The starting design was an antibody Fv modelled against a histidine kinase/HSP90-like ATPase domain-containing protein from Actinomycetota, lying across a helix and neighbouring strands. Nothing here was made or tested; structures and outcomes alike were computed.

Target, possibly a single domain: MTGADQQDTITLRLPPSRAFADLSRVGLAALLRIHRIDPGDIGDLATSVHEIAREMTGGGSEVVVEFRITDTEIVVDLTGDGRTIRISSPRA

Starting design: VH: QVQLVQSGAEVKKPGASVKVSCKAFGYISEDHYAHWVRQAPGQGLEWVGWINPKNGETNYAQKFQGRVTMTRDTSISTAYMELSRLRSDDTAVYYCARQPWIGSGFDIWGQGTMVTVSS VL: DIQMTQSPSSVSASVGDRVTIACRASESVFNLLNWYQQRPGKAPQLLIYAASKLQSGVPSRFSGSGSGTDFTLTINSLQPEDFATYYCQQTALDPYTFGGGTKLEIK

Predicted starting complex, target first:
Amino acid sequence: MTGADQQDTITLRLPPSRAFADLSRVGLAALLRIHRIDPGDIGDLATSVHEIAREMTGGGSEVVVEFRITDTEIVVDLTGDGRTIRISSPRA
Amino acid sequence: QVQLVQSGAEVKKPGASVKVSCKAFGYISEDHYAHWVRQAPGQGLEWVGWINPKNGETNYAQKFQGRVTMTRDTSISTAYMELSRLRSDDTAVYYCARQPWIGSGFDIWGQGTMVTVSS
Amino acid sequence: DIQMTQSPSSVSASVGDRVTIACRASESVFNLLNWYQQRPGKAPQLLIYAASKLQSGVPSRFSGSGSGTDFTLTINSLQPEDFATYYCQQTALDPYTFGGGTKLEIK
Repeated sequence: MTGADQQDTITLRLPPSRAFADLSRVGLAALLRIHRIDPGDIGDLATSVHEIAREMTGGGSEVVVEFRITDTEIVVDLTGDGRTIRISSPRA
Repeated sequence: QVQLVQSGAEVKKPGASVKVSCKAFGYISEDHYAHWVRQAPGQGLEWVGWINPKNGETNYAQKFQGRVTMTRDTSISTAYMELSRLRSDDTAVYYCARQPWIGSGFDIWGQGTMVTVSS
Repeated sequence: DIQMTQSPSSVSASVGDRVTIACRASESVFNLLNWYQQRPGKAPQLLIYAASKLQSGVPSRFSGSGSGTDFTLTINSLQPEDFATYYCQQTALDPYTFGGGTKLEIK
């Protein structure tokens, strides 16, 4: 086996409206299924991602959500109103 | 029993270094971030930094940059914090703590290691 | 750095009372706010994470609320074992920062 980490990176650009905040959680769930990661292992993480996206989309600027899954971790970066918040978990 | 067990108290002179260990029991240490937090006598809590034991990545508070090194030995489930060029205001209890994911709370704490720096 | 301001710095209360402790962040920390209990001579113990989620094994008389910059820890029906110092902590941005603490004394 090559040992190369398979990394999927997905970027969502959300309008500044809370109507779109849940796409961050839906996108995360879809990516976890592609990588066959049990969503139960990260349930509290997904809740925090949603709450951050909901607050950020209530601001005046586009919210950029970047999902990255590597061999060692699951990473979500949320950028809005000039701030980037990282939520990440080590991968079993 | 999930727990973190730290090395014993240390007395050091200014200019010396100290290395504190933190051994994990009852869980896979590579699956959780390890943090170090200190508390000077009678004072509040101050974050020092973290290490990801799986890959060795570290992140240090700016005030400790250049003086702190965090390492781990996964074969014995142990994290280490080394603080160099000690001064009297480094006197504190040093805690290690587990974080399940970046952003979450610290759900398990070591018992603390008293480091006393005096001339 | 995000400054975390706790109030009051100390409080005296009787067993059975309801106690409320406030924590204010200098900028939004979203829901990335945790509460710890520290008994004298002991390590902190996590009570509440993600602003309002109760840590496993923590009695239900503890609750947390708030988001953004203003947060509250509530202890309903205070018990003798609850006298301790309580700290809030933000985990949104480096460096992670703690409030100055609230010492709860039982009358």

Numbering is sequential along each chain, and residues without a heavy-chain or light-chain label are the target's. Light-chain Phe30 and heavy-chain Trp101 each bridged helix and strand, while heavy-chain Ile102 hydrogen-bonded to Ser88, backbone to backbone. Light-chain Glu27 and Lys53 formed salt bridges with the target's Arg83 and Asp44, respectively. This design was the reference until a variant outranked it.

## Step 1: Light-chain 30

According to the prediction, changing light-chain phenylalanine 30 to methionine made binding far worse. The ring had rested against Ile52, Glu55, Met56, Arg83 and Ile85, and the variant had no reliable pose. A flexible hydrophobic chain apparently could not replace that broad surface.

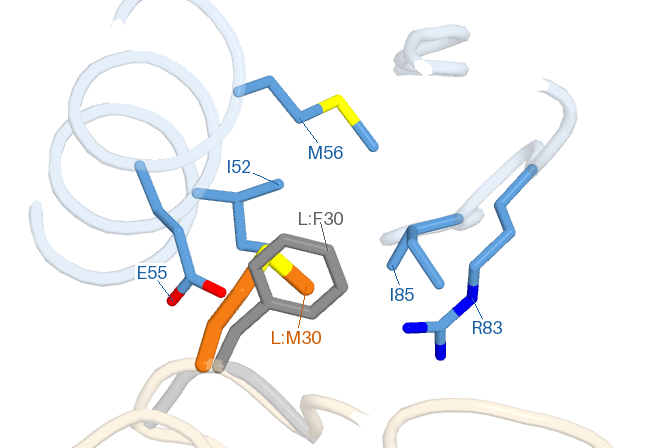
Light-chain phenylalanine 30 (gray) to methionine (orange), overlaid on the reference pose, with target Ile52, Met56 and Ile85 in blue. In every panel, a dashed line is a polar contact in that particular model; the discussion ignores those that don't recur across predictions.

## Step 2: Light-chain 28 and 93

Changing light-chain serine 28 to tyrosine and leucine 93 to tryptophan greatly weakened the predicted interaction. The serine had hydrogen-bonded to Glu55 and, through its backbone, Arg83; the leucine had touched Ile85. No dependable pose emerged, perhaps because one or both rings crowded the site.

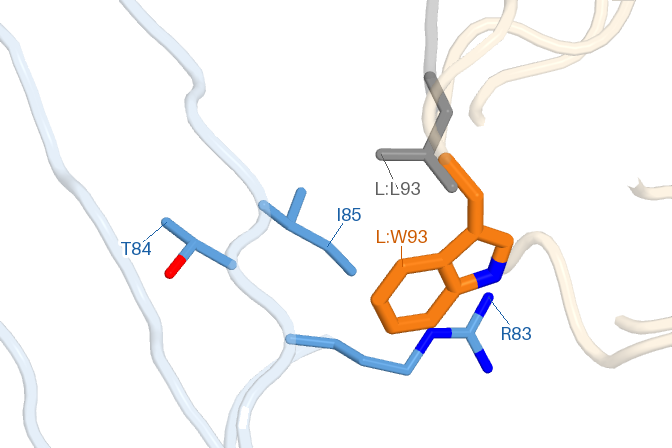
Light-chain leucine 93 to tryptophan, beside Arg83, Thr84 and Ile85.

## Step 3: Light-chain 30

With light-chain phenylalanine 30 changed to lysine, computed binding strength shrank sharply. The variant could not be placed with confidence. Burying a charge against Ile52, Met56 and Ile85, where the ring had been, would probably be costly.

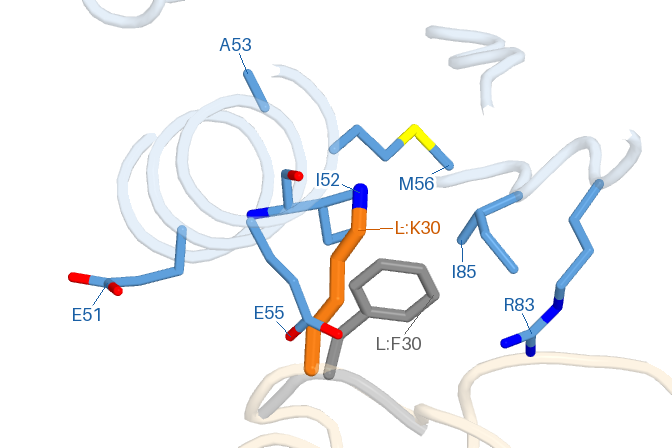
Light-chain phenylalanine 30 to lysine, overlaid on the reference pose near Ile52, Met56 and Ile85.

## Step 4: Heavy-chain 31

In the heavy-chain aspartate 31 to phenylalanine variant, the modelled interaction was preserved. Both residues leaned on the terminal Ala92, so the ring found no new partner. The reference stayed.

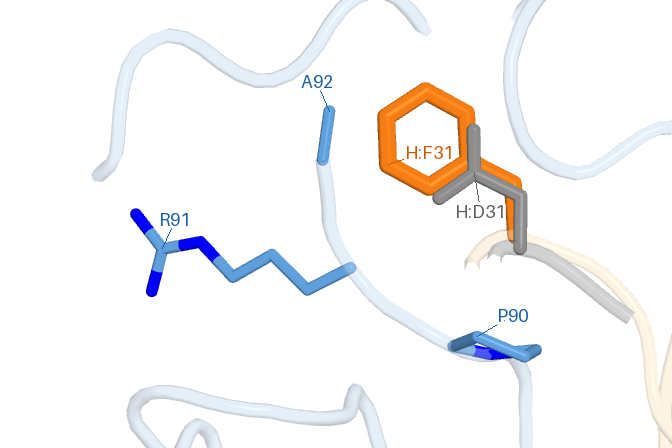
Heavy-chain aspartate 31 to phenylalanine, beside Pro90, Arg91 and Ala92.

## Step 5: Heavy-chain 33, light-chain 32

For heavy-chain tyrosine 33 to threonine with light-chain leucine 32 to phenylalanine, the predicted verdict was much poorer binding. The tyrosine had hydrogen-bonded to Ser88 and covered Ser89 and Pro90; the leucine had met Ile52 and Ile87. The variant lacked a trustworthy pose, and neither substitution could be blamed alone.

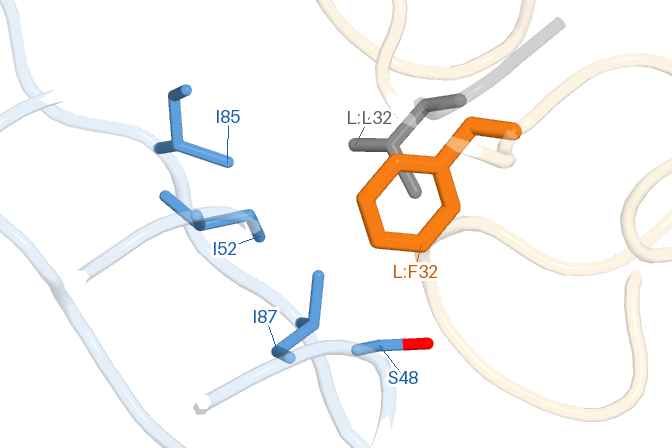
Light-chain leucine 32 to phenylalanine, among Ser48, Ile52, Ile85 and Ile87.

## Step 6: Heavy-chain 54, light-chain 32

The variant combining heavy-chain lysine 54 to serine and light-chain leucine 32 to asparagine was predicted to bind far worse than the reference. The lysine had touched Thr72 and hydrogen-bonded to the Arg91 backbone. No convincing pose remained; a polar amide may have suited the leucine's isoleucine neighbours poorly.

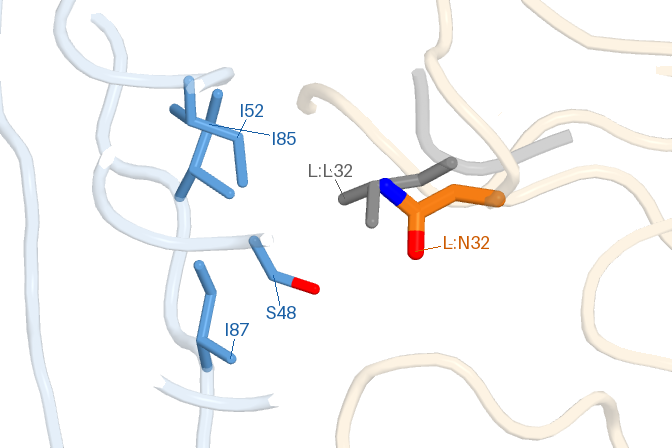
Light-chain leucine 32 to asparagine, near Ile52 and Ile87.

## Step 7: Heavy-chain 31

Changing heavy-chain aspartate 31 to valine strengthened the predicted interaction. Contact shifted from Ala92 to Pro90, whose nonpolar ring plausibly suited a compact hydrocarbon. Although heavy-chain Tyr33 lost its Ser88 hydrogen bond and its contact with Ser89 and Pro90, this variant became the reference.

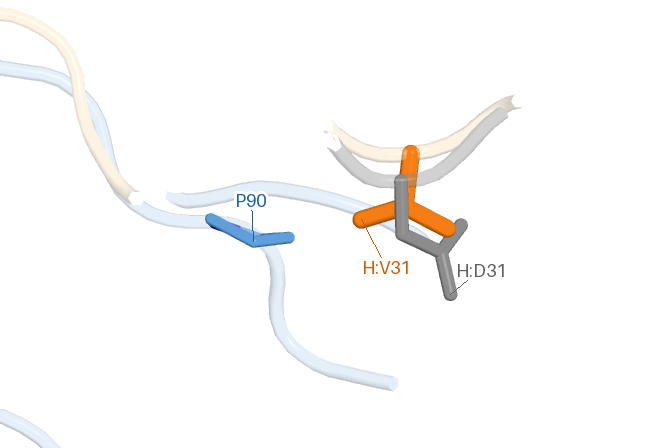
Heavy-chain aspartate 31 to valine beside Pro90, with the earlier binder overlaid on the new pose.

## Step 8: Heavy-chain 52 and 100, light-chain 93

With heavy-chain asparagine 52 to lysine, heavy-chain proline 100 to lysine and light-chain leucine 93 to glutamate, computed binding strength grew. Heavy-chain 52, previously without a steady partner, formed a salt bridge with Glu73, and the new glutamate exchanged Ile85 packing for one with Arg83. Heavy-chain 100 still only grazed Pro90. Charge pairing seemed the likely explanation, though no substitution was isolated. All three were carried forward.

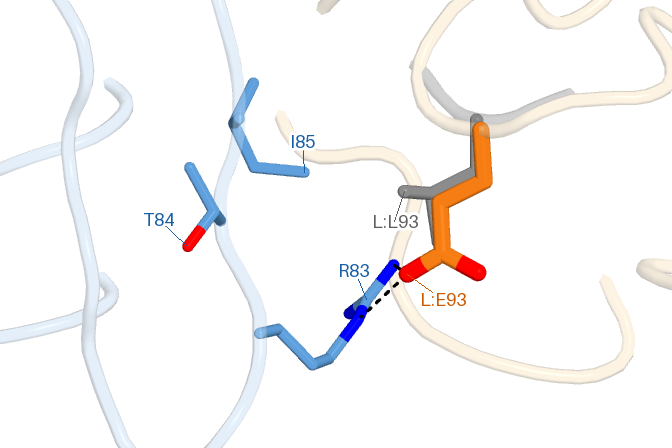
Light-chain leucine 93 to glutamate, beside Arg83 and Ile85.

## Step 9: Heavy-chain 54

In the heavy-chain lysine 54 to tyrosine variant, the modelled interaction was essentially unchanged. The lysine had only brushed Thr72 in this reference, whereas tyrosine hydrogen-bonded to Glu73 and lay against Pro90. Why these additions brought no gain was unclear, and the lysine stayed.

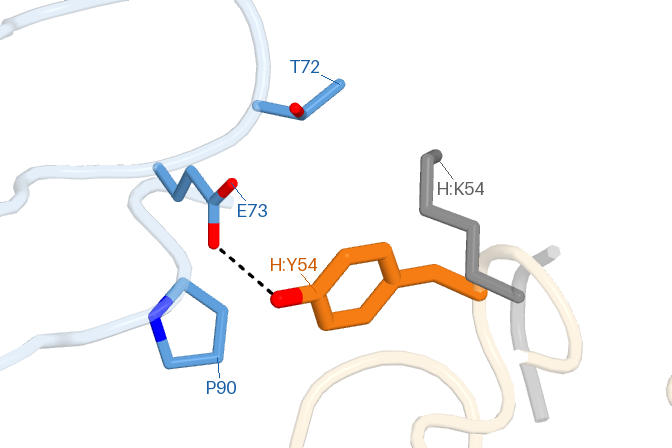
Heavy-chain lysine 54 to tyrosine, with Thr72, Glu73 and Pro90.

## Step 10: Heavy-chain 103

The computed verdict on heavy-chain glycine 103 to isoleucine was a large loss of binding. Glycine had skimmed Ile87; isoleucine pressed against Asp44 and Ser48. The loop probably needed glycine's small size or backbone freedom more than extra contact.

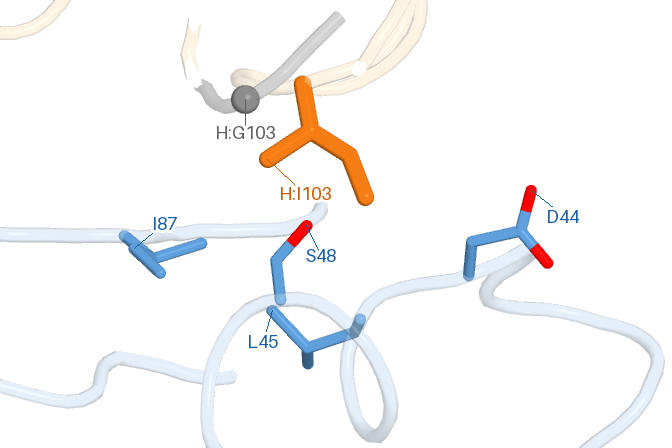
Heavy-chain glycine 103 to isoleucine, near Asp44, Ser48 and Ile87.

## Step 11: Heavy-chain 34 and 102

Changing heavy-chain alanine 34 to serine and isoleucine 102 to histidine gave a variant predicted to bind better. Heavy-chain 34 made no lasting target contact either way. Histidine kept the backbone bond to Ser88 and packed there instead of on Arg86 and Ile87, while heavy-chain Tyr33 gained hydrogen bonds to Glu73 and Ser88. The benefit may therefore have been partly indirect. Both substitutions entered the reference.

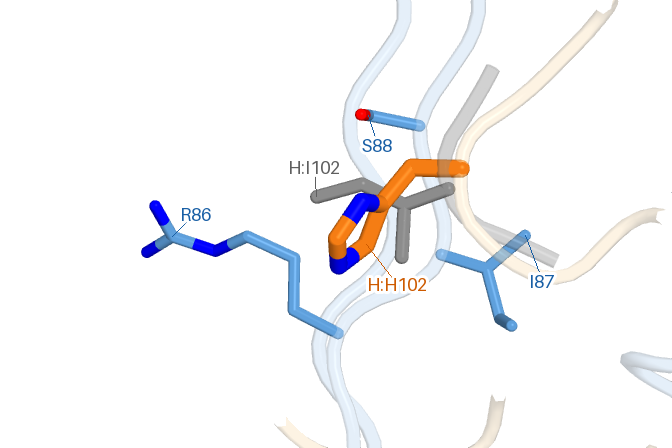
Heavy-chain isoleucine 102 to histidine, along Arg86, Ile87 and Ser88.

## Step 12: Heavy-chain 33 and 100, light-chain 30

Together, heavy-chain tyrosine 33 to valine, heavy-chain lysine 100 to valine and light-chain phenylalanine 30 to leucine greatly weakened the predicted interaction. The tyrosine's hydroxyl and the ring covering Ile52 and Met56 were gone, and no reliable pose remained. Losing the phenylalanine might have sufficed, judging from steps 1 and 3.

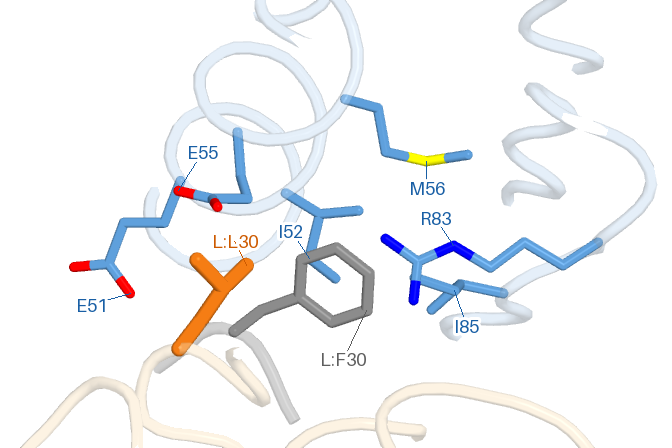
Light-chain phenylalanine 30 to leucine, near Ile52, Met56 and Ile85.

## Step 13: Heavy-chain 33 and 100, light-chain 32

With heavy-chain tyrosine 33 to glutamine, heavy-chain lysine 100 to glutamine and light-chain leucine 32 to asparagine, expected binding strength fell steeply. The lysine had made only glancing contact, but the tyrosine had engaged Glu73 and Ser88, and the leucine Ile87. As in step 6, which shared the asparagine, the pose became uncertain.

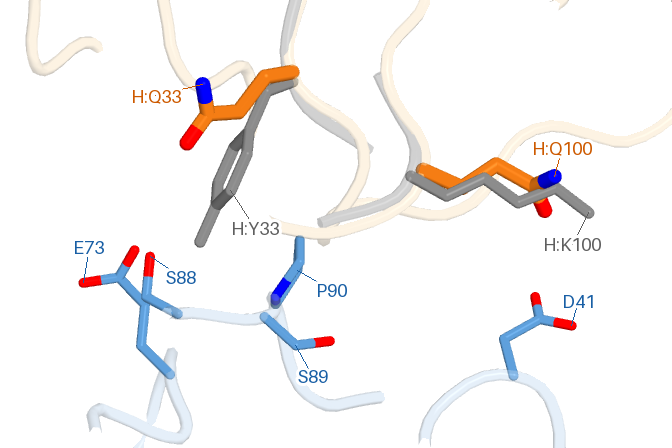
Heavy-chain tyrosine 33 and lysine 100 to glutamine, overlaid on the reference pose near Glu73, Ser88 and Pro90.

## Step 14: Heavy-chain 33 and 55, light-chain 31

In the variant with heavy-chain tyrosine 33 to leucine, heavy-chain asparagine 55 to valine and light-chain asparagine 31 to glutamine, the modelled interaction was preserved. Leucine lost the tyrosine's contacts, valine still grazed Thr72, and glutamine retained just the Ser48 hydrogen bond. New packing elsewhere, including heavy-chain Val31 on Pro90, may have compensated. The reference was unchanged.

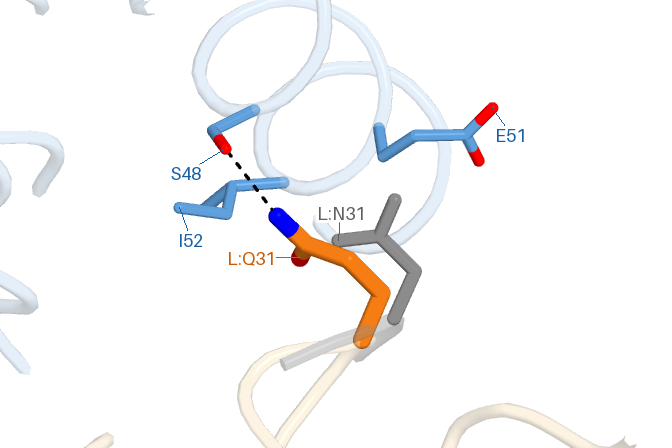
Light-chain asparagine 31 to glutamine, beside Ser48, Glu51 and Ile52.

## Step 15: Light-chain 32 and 53

For light-chain leucine 32 to phenylalanine and lysine 53 to phenylalanine, the predicted verdict was worse binding. The first ring reached Ser48 and Ile52 as well as Ile87, but the second gave up the Asp44 salt bridge, and light-chain Asn31 lost its Ser48 hydrogen bond. The polar losses plausibly outweighed the added packing.

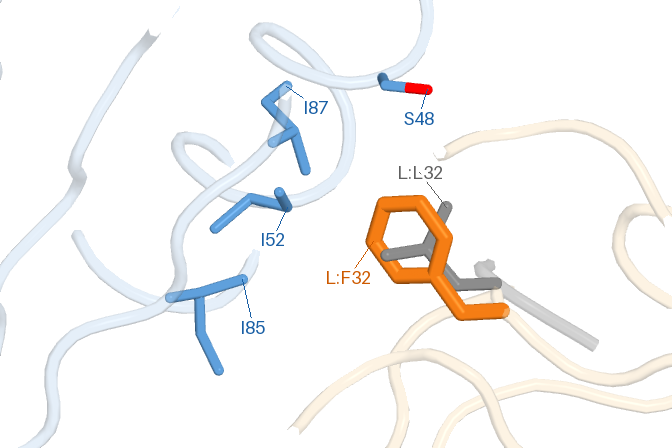
Light-chain leucine 32 to phenylalanine, with Ser48, Ile52 and Ile87.

## Step 16: Heavy-chain 33 and 103

According to the prediction, heavy-chain tyrosine 33 to glutamine with heavy-chain glycine 103 to glutamate made binding far worse. Glutamine kept none of the tyrosine's contacts. Glutamate hydrogen-bonded to the Asp44 and Leu45 backbone but put bulk and negative charge beside Asp44. Step 10 made the glycine's replacement the likelier cause.

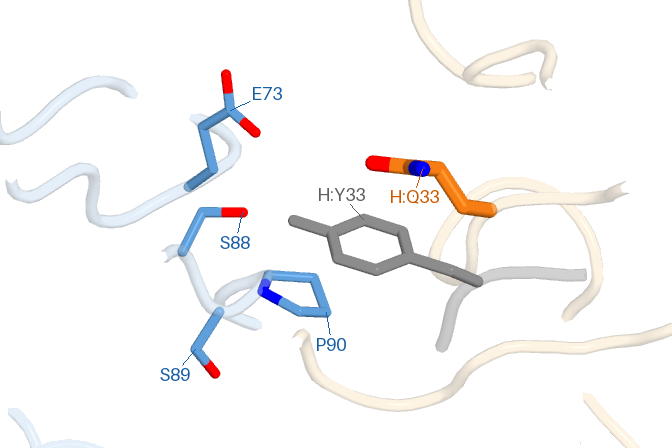
Heavy-chain tyrosine 33 to glutamine, near Glu73, Ser88 and Pro90.

## Step 17: Heavy-chain 101, light-chain 28

Changing heavy-chain tryptophan 101 to valine and light-chain serine 28 to arginine severely weakened the computed interaction. Valine reached only Ser89 and Pro90, giving up Asp44, Leu45, Ser48 and Ile87. Arginine formed salt bridges with Glu55 and Asp81 but approached the positive Arg83. Those bridges apparently could not offset the lost indole and possible repulsion.

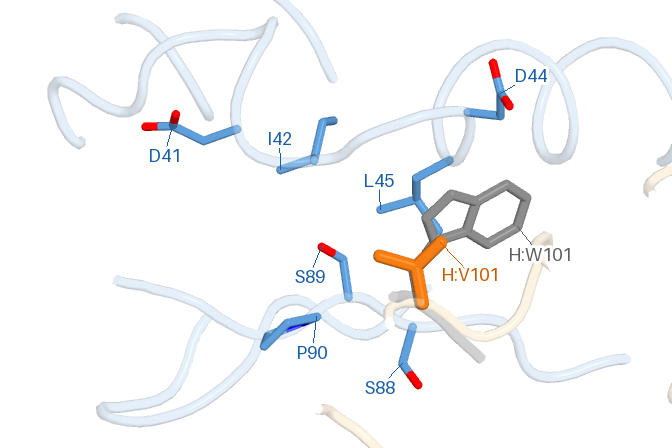
Heavy-chain tryptophan 101 to valine, with Asp44, Leu45, Ser89 and Pro90.

## Step 18: Heavy-chain 54 and 102

With heavy-chain lysine 54 to tyrosine and histidine 102 to isoleucine, predicted binding strength declined. Tyrosine kept the Thr72 contact but lost the bond to the Arg91 backbone. Isoleucine returned to Arg86 and Ile87, and heavy-chain Tyr33 lost its Glu73 bond. Alongside steps 9 and 11, this suggested that the histidine mattered, without isolating it.

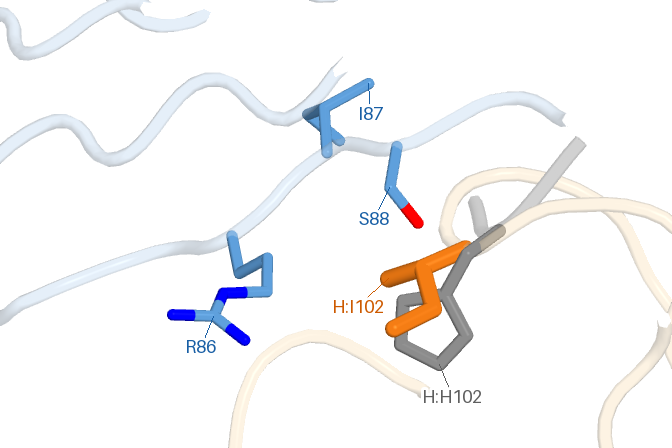
Heavy-chain histidine 102 to isoleucine, along Arg86, Ile87 and Ser88.

## What the predictions favored

The step 11 variant ranked highest, far above the start, with a confidently modelled interface. It carried heavy-chain Val31, Ser34, Lys52, Lys100 and His102, and light-chain Glu93.

Final design: VH: QVQLVQSGAEVKKPGASVKVSCKAFGYISEVHYSHWVRQAPGQGLEWVGWIKPKNGETNYAQKFQGRVTMTRDTSISTAYMELSRLRSDDTAVYYCARQKWHGSGFDIWGQGTMVTVSS VL: DIQMTQSPSSVSASVGDRVTIACRASESVFNLLNWYQQRPGKAPQLLIYAASKLQSGVPSRFSGSGSGTDFTLTINSLQPEDFATYYCQQTAEDPYTFGGGTKLEIK

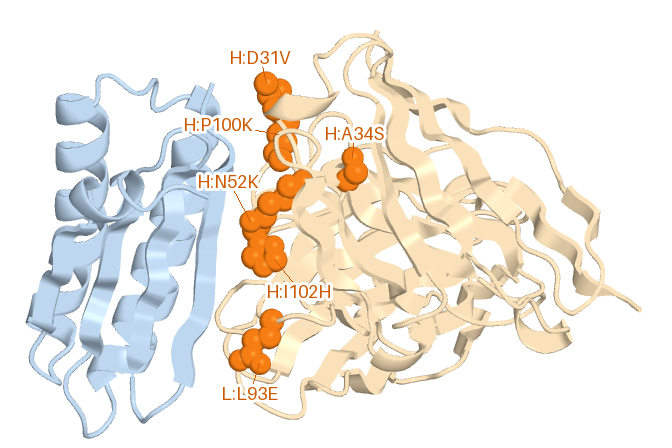
The final complex, with the target pale blue, the binder pale orange and side chains differing from the start as orange spheres.

The predictions favored aromatic side chains bridging helix and strand: light-chain Phe30 over Ile52, Met56 and Ile85 and, on less direct evidence, heavy-chain Trp101 over Leu45 and Ile87. They also favored a nonpolar light-chain Leu32, a compact heavy-chain Val31 and heavy-chain His102 bonded to the Ser88 backbone. Complementary charges surrounded this core, with heavy-chain Lys52 facing Glu73, light-chain Lys53 facing Asp44, and light-chain Glu27 and light-chain Glu93 facing Arg83. Heavy-chain Tyr33 supplied hydrogen bonds but was replaceable in one combination.

The predictions argued most clearly against removing the ring at light-chain 30 or adding bulk at heavy-chain 103. Combined substitutions also cautioned against a polar light-chain 32, a small heavy-chain 101, large rings at light-chain 28 and 93, and giving up the salt bridge to Asp44.